The target is an SMI1/KNR4 family protein from an unclassified Streptomyces.

Target sequence: MRELGAGELLDATGVVTLPEGGFWDWEVVHWTPAELRLRAGYDLTYHHELELILAGATLVRCPDMFHDPVFRAPSAAEGAAVAGWLGESPPLLIAFDADAGGAEPMPCLVAAEGIGGILLRGE

Starting minibinder: MKIFTLTRLDDDTFELRAGDRTFTLDPDDINNLLEIMRALAPGYTLGEWIYNAADDEWRFVFVPDQ

Co-folded model of the target and the binder:
Amino acid sequence: MRELGAGELLDATGVVTLPEGGFWDWEVVHWTPAELRLRAGYDLTYHHELELILAGATLVRCPDMFHDPVFRAPSAAEGAAVAGWLGESPPLLIAFDADAGGAEPMPCLVAAEGIGGILLRGE
Amino acid sequence: MKIFTLTRLDDDTFELRAGDRTFTLDPDDINNLLEIMRALAPGYTLGEWIYNAADDEWRFVFVPDQ
């Protein structure tokens, strides 16, 4: 088990970058006002290999379960809309497009105070 | 579409409104909030939730399962 910090999980432009590995299956596992927790792995039916922890998530727009997220920078329109909804720009805005079973990838957003992770690889 | 709201009442207590039903939740309930809400919304999937600082409350939007 290895803890991941924002410096490992975000590139210079704030786009999420994952450790090497197949993190195909994703699921929202836990939420409180203090944190949002996602888990990911090659096949969540058997085990998961990664947890993403989003501290102080104030806006979440994603399905409960999804596949093959493609992380990207939020658009200017997405940033403006989130700032309008929240009344201020969040310290962190994460964007990705995910396969949720529809005909096209679903755009997703999470606004939070910070990001961390736990890599459960091995064993 | 179903909309649930969670409002903080004090340090240890929240109010969950789910349609006509209202529940008072303690910290242990909050740790299980997603399971509680999913049980109250069978046939629906949580798609979005947003914090409203003016009212210190969260809004959870459930959409019908595909």

The structures and binding changes we will follow all come from a model's predictions for each variant, not from measurements.

## Design 1

We begin with two binder mutations, p.Asn31Tyr and p.Glu48Gln. Asn31, in helix 1, makes a backbone hydrogen bond to target His30, while Glu48, in strand 4, lies against target Arg61 and forms a salt bridge with it. Together, the mutations sharply decrease predicted affinity, so the starting sequence remains our working design. The variant has no reliable placement on the target, and we cannot apportion the blame.

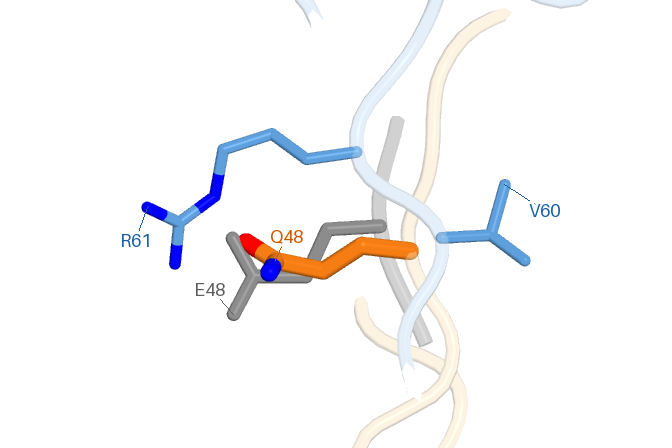
Here p.Glu48Gln is overlaid on the starting pose, with the old side chain gray, the new one orange, and target Val60 and Arg61 blue. The close-ups each come from a single predicted structure, whose polar contacts are dashed; the text follows the consensus of the predictions, so the two can differ.

## Design 2

Now p.Glu48Asn gives target Arg61 a shorter, neutral partner. Evaluated for its effect on binding, it draws a strongly unfavorable prediction. No dependable pose emerges, but asparagine may be too short to reach the arginine.

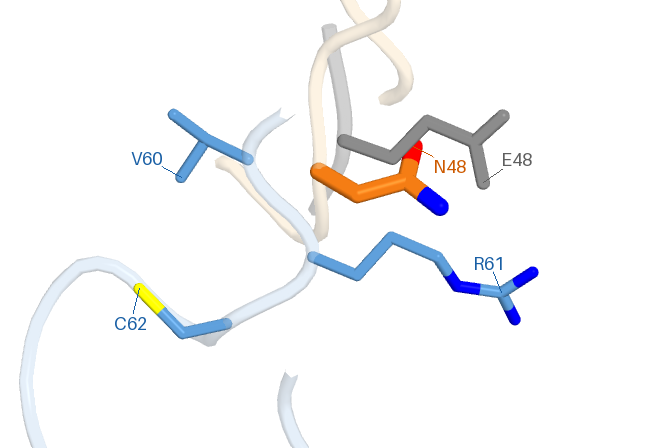
We see p.Glu48Asn beside target Val60, Arg61 and Cys62.

## Design 3

In strand 5, p.Trp58Ala removes rings that rest against target Trp31, Ala57 and Thr58. The predicted outcome for target engagement is a loss. The bound arrangement is uncertain, though a methyl group presumably leaves much of that surface uncovered.

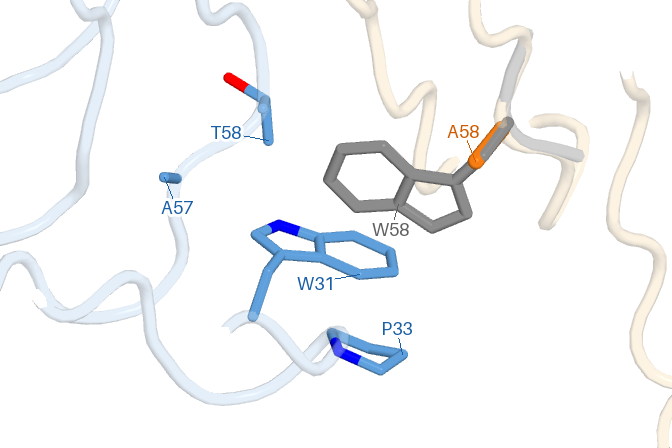
Overlaid on the earlier pose, p.Trp58Ala appears with target Trp31, Pro33, Ala57 and Thr58.

## Design 4

Let's look at p.Leu33Met, in helix 1, together with p.Trp58Phe. Both original residues touch target Trp31. The predicted call is reduced binding, with no convincing pose. Staying hydrophobic is apparently not enough, and shape may matter at either site.

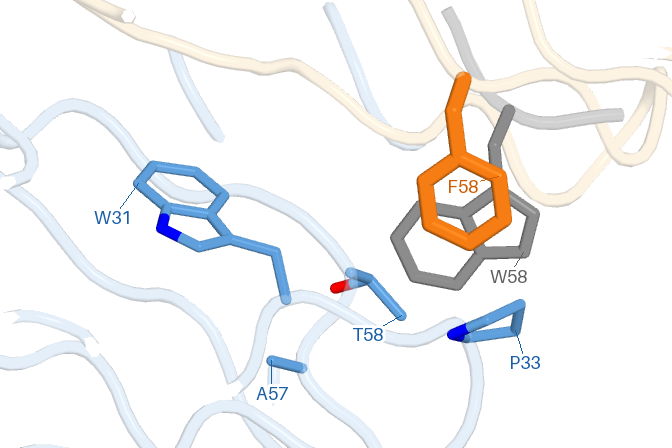
This is p.Trp58Phe near target Trp31, Pro33, Ala57 and Thr58.

## Design 5

With p.Glu48Ala, we trim the partner of target Arg61 to a methyl group. Relative to the working design, predicted affinity decreases steeply. The model cannot settle on a complex, plausibly because alanine offers the arginine neither reach nor a polar tip.

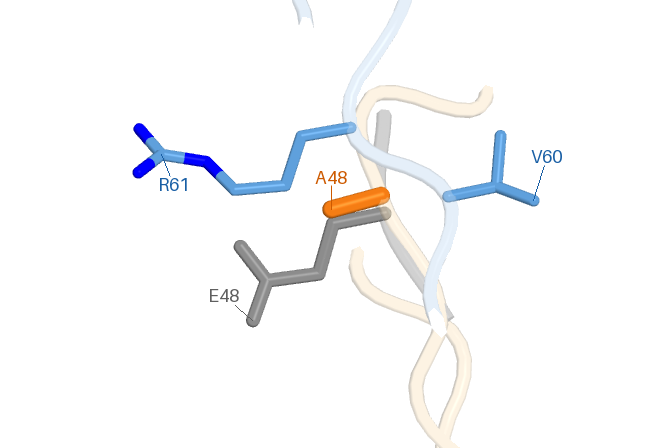
Target Val60 and Arg61 accompany p.Glu48Ala.

## Design 6

Next, p.Leu33Arg puts a long, charged side chain where leucine meets target Trp31. This change greatly decreases the binder's expected affinity. We have no trustworthy new contacts, but burying a charge in this nonpolar spot is probably costly.

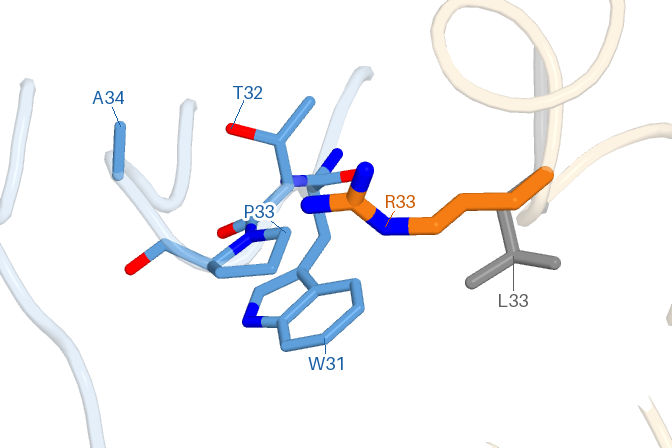
Here p.Leu33Arg is laid onto the earlier pose beside target Trp31, Thr32, Pro33 and Ala34.

## Design 7

One helical turn away, p.Ile30Arg replaces the isoleucine leaning on target Thr32. The computed verdict on binding is strongly unfavorable. The pose is unresolved, and arginine may be too long and polar for a place that accommodates a compact hydrocarbon.

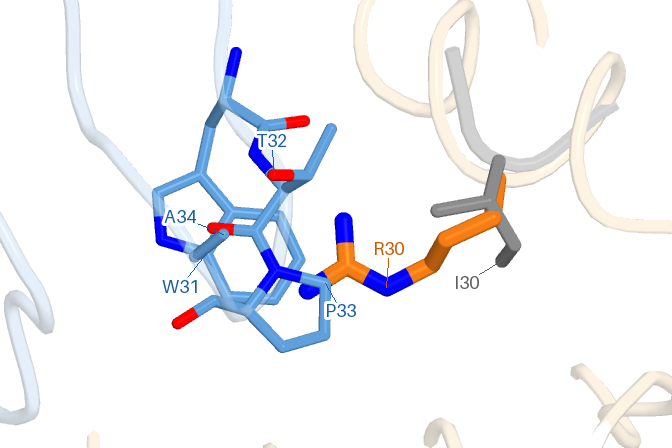
Target Trp31, Thr32, Pro33 and Ala34 frame p.Ile30Arg, superimposed on the earlier pose.

## Design 8

Here we pair p.Leu34Ile in helix 1 with p.Phe60Gln in strand 5. The leucine contacts target His30 and Trp31, and the phenylalanine meets that same tryptophan. The modelled outcome is a large loss of engagement, without a credible pose. Branching nearer the backbone, losing an aromatic ring, or both could disturb the packing around target Trp31.

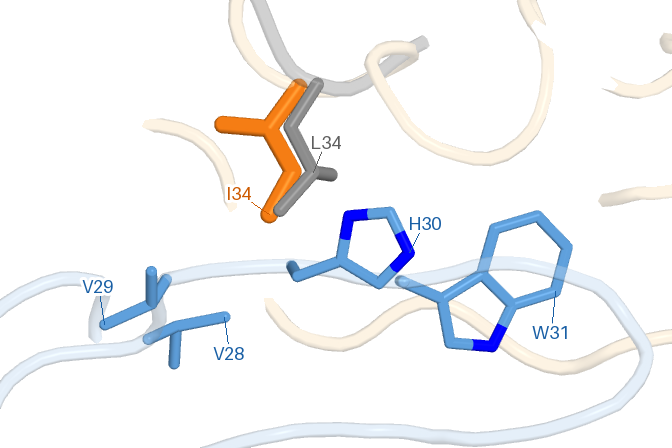
On the earlier pose, p.Leu34Ile is drawn with target Val28, Val29, His30 and Trp31.

## Design 9

Consider p.Leu46Trp and p.Glu48Lys, both in strand 4. The leucine only grazes target Cys62, Pro63 and Asp64, while the glutamate pairs with target Arg61. The prediction is greatly reduced binding, with the binder's placement in doubt. Lysine could repel the arginine, although the added bulk of tryptophan may also contribute.

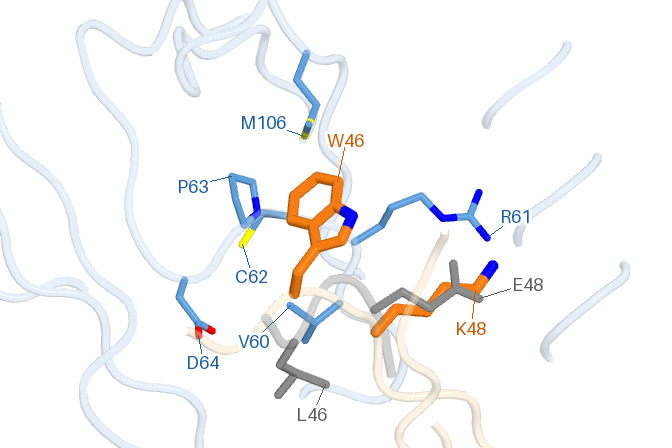
Both p.Leu46Trp and p.Glu48Lys are overlaid on the earlier pose, near target Val60 through Asp64 and Met106.

## Design 10

Now p.Asn31Asp puts a negative charge on the residue that makes a backbone hydrogen bond to target His30. Predicted affinity is roughly maintained, and we keep the starting sequence. Aspartate merely brushes target His30 and Thr32, and binder Glu48 loses its packing against target Arg61. Its similarity in size to asparagine may make it tolerable, but the contacts do not explain why these losses cost so little.

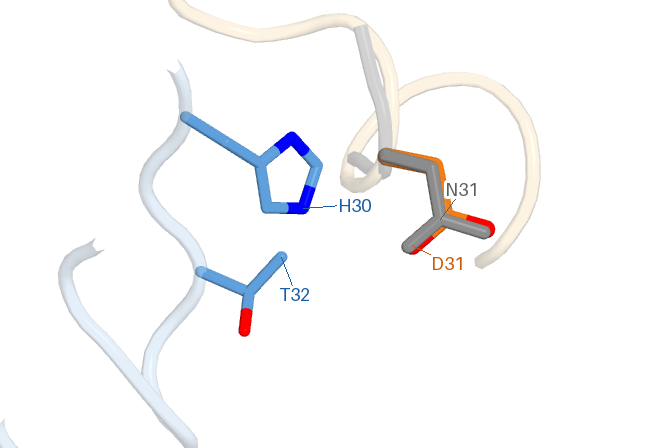
We see p.Asn31Asp alongside target His30 and Thr32.

## Design 11

In strand 4, p.Gly47Ile adds a side chain to a residue that shares a backbone hydrogen bond with target Cys62. The change increases the binder's predicted affinity, and this becomes the working design. Isoleucine keeps that bond and adds no clear contact, so the contacts leave the gain unexplained. Perhaps a beta-branched residue steadies the strand better than flexible glycine.

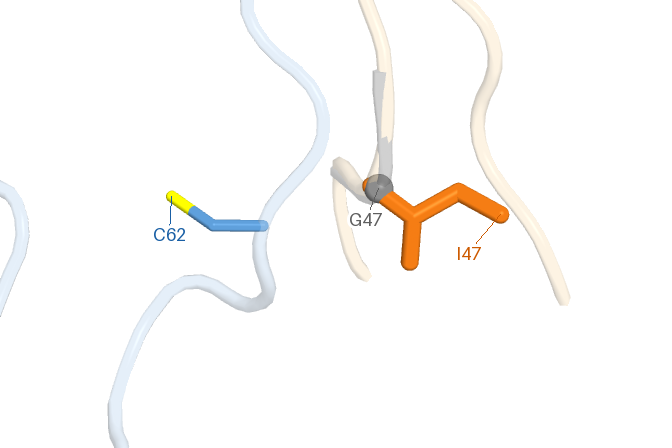
This view shows p.Gly47Ile with target Cys62.

## Design 12

Carrying Ile47 forward, we add p.Arg8Phe and p.Leu34Val. Arg8, in strand 1, skims target Pro33, while Leu34 sits against target His30 and Trp31. For binding, the predicted call is strongly unfavorable, and no reliable complex emerges. Both designs with a beta-branched residue at binder position 34 fare badly, hinting that leucine fits better, but each carries a second mutation.

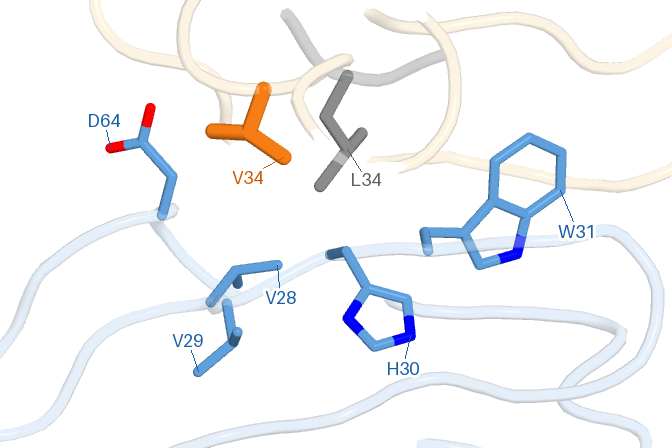
Here p.Leu34Val appears among target Val28, Val29, His30, Trp31 and Asp64.

## Design 13

With p.Trp49Phe, we shrink a strand 4 residue that touches target Trp31, Leu36 and Val60 and pairs with the backbone of that valine. The expected outcome is a loss of engagement. Phenylalanine keeps those interactions except the one with target Leu36. Elsewhere, binder Leu34 loses target Trp31, and binder Trp58 trades target Ala57 and Thr58 for Pro33. The smaller ring seems to underfill the site and unsettle its neighbors.

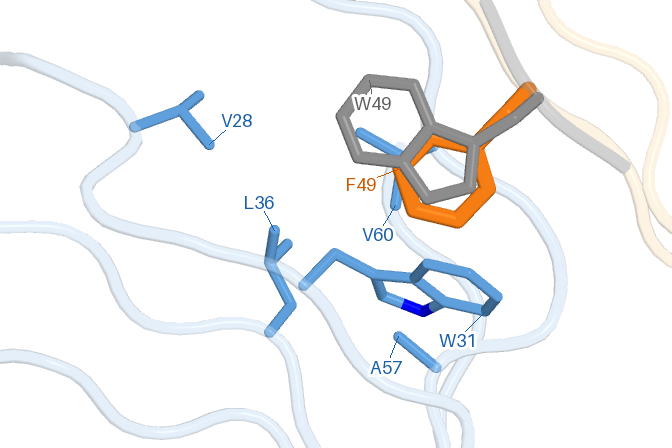
Target Val28, Trp31, Leu36, Ala57 and Val60 are shown around p.Trp49Phe.

## Design 14

Let's turn to p.Leu33Val and p.Ile50Trp. The leucine meets target Trp31, and the isoleucine, in strand 4, rests on target Leu59. The predicted call is enhanced binding, so both mutations join Ile47 in the working design.

Each new residue keeps its predecessor's partner, and binder Trp58 gains target Pro33. Meanwhile, binder Leu34, Thr45 and Tyr51 lose their packing against target His30, Asp64 and Thr58, respectively. Tryptophan may cover target Leu59 better, or valine may let the helix settle differently, but we cannot credit either alone.

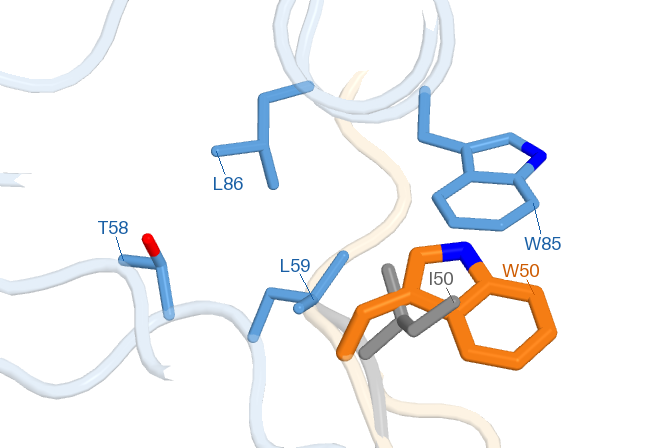
We see p.Ile50Trp with target Thr58, Leu59, Trp85 and Leu86.

## Design 15

Now p.Trp49Gln puts a polar amide in place of the rings that contact target Trp31, Leu36 and Val60. Against the working design, computed affinity decreases sharply, and the pose becomes uncertain. Since phenylalanine also falls short here, the site probably favors both hydrophobicity and tryptophan's full size.

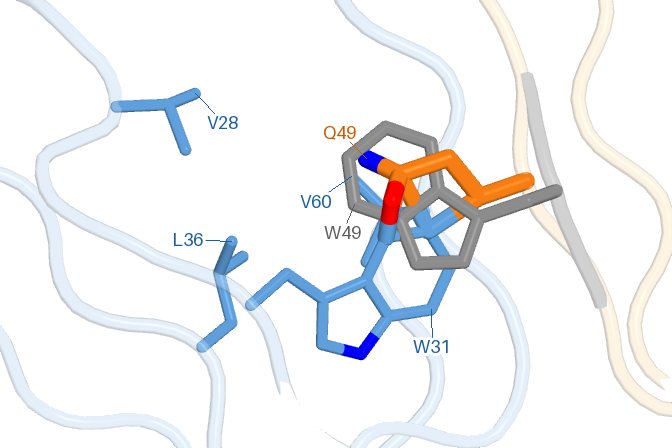
This is p.Trp49Gln beside target Val28, Trp31, Leu36 and Val60.

## Design 16

Here p.Glu48Gln comes alone, keeping the side chain's length while removing the charge behind its salt bridge to target Arg61. The change greatly increases predicted affinity and enters the working design.

Glutamine hydrogen-bonds to target Arg61 and lies against both it and target Trp85. Binder Trp50 now reaches that tryptophan too, although binder Ile47 loses its backbone bond to target Cys62. Given the results for asparagine, alanine and lysine, reach and a hydrogen-bond acceptor seem to matter more than negative charge. The same mutation appears in the poorly rated first design, where either binder Tyr31 or the absence of the later mutations could account for the difference.

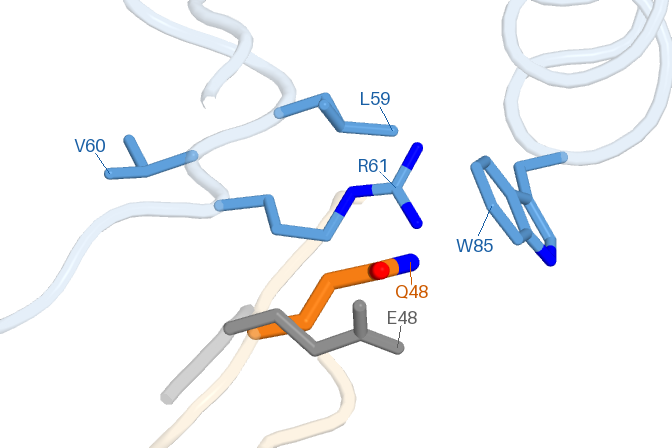
Target Leu59, Val60, Arg61 and Trp85 are drawn with p.Glu48Gln.

## What the target favors

The best design overall carries p.Leu33Val, p.Gly47Ile, p.Glu48Gln and p.Ile50Trp. Its interface is confidently modelled, and its predicted binding is far better than at the start.

Final sequence: MKIFTLTRLDDDTFELRAGDRTFTLDPDDINNVLEIMRALAPGYTLIQWWYNAADDEWRFVFVPDQ

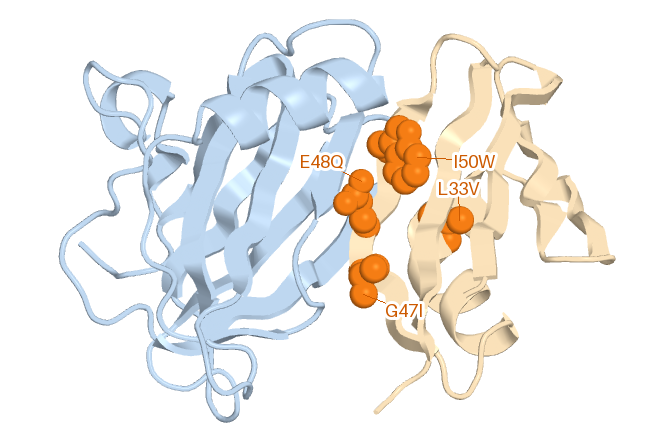
The whole final complex shows the target in pale blue and the binder in pale orange, with mutated side chains as orange spheres.

First, the predictions favor a hydrophobic cradle for target Trp31, built from binder Leu6, Val33, Leu34, Trp49, Trp58 and Phe60, with tryptophan the best residue tried at positions 49 and 58. Around it, binder Phe14, Ile30 and Asn31 meet target Pro33, Thr32 and His30, respectively, and binder Arg38 forms a salt bridge with target Asp64.

Second, they favor a strand paired with the target's own, through backbone bonds from binder Trp49 and Tyr51 to target Val60 and Thr58. Along that binder strand, they prefer isoleucine to glycine at 47, and a long, neutral amide at 48 facing target Arg61 and Trp85. Tryptophan at 50, tried only alongside Val33, spans target Leu59 and Trp85.

In the binder, the predictions argue against arginine at 30 or 33, smaller side chains at 49 or 58, and short ones at 48. Lysine at 48, beta-branching at 34 and a polar residue at 60 also look risky, though that evidence comes only from paired mutations.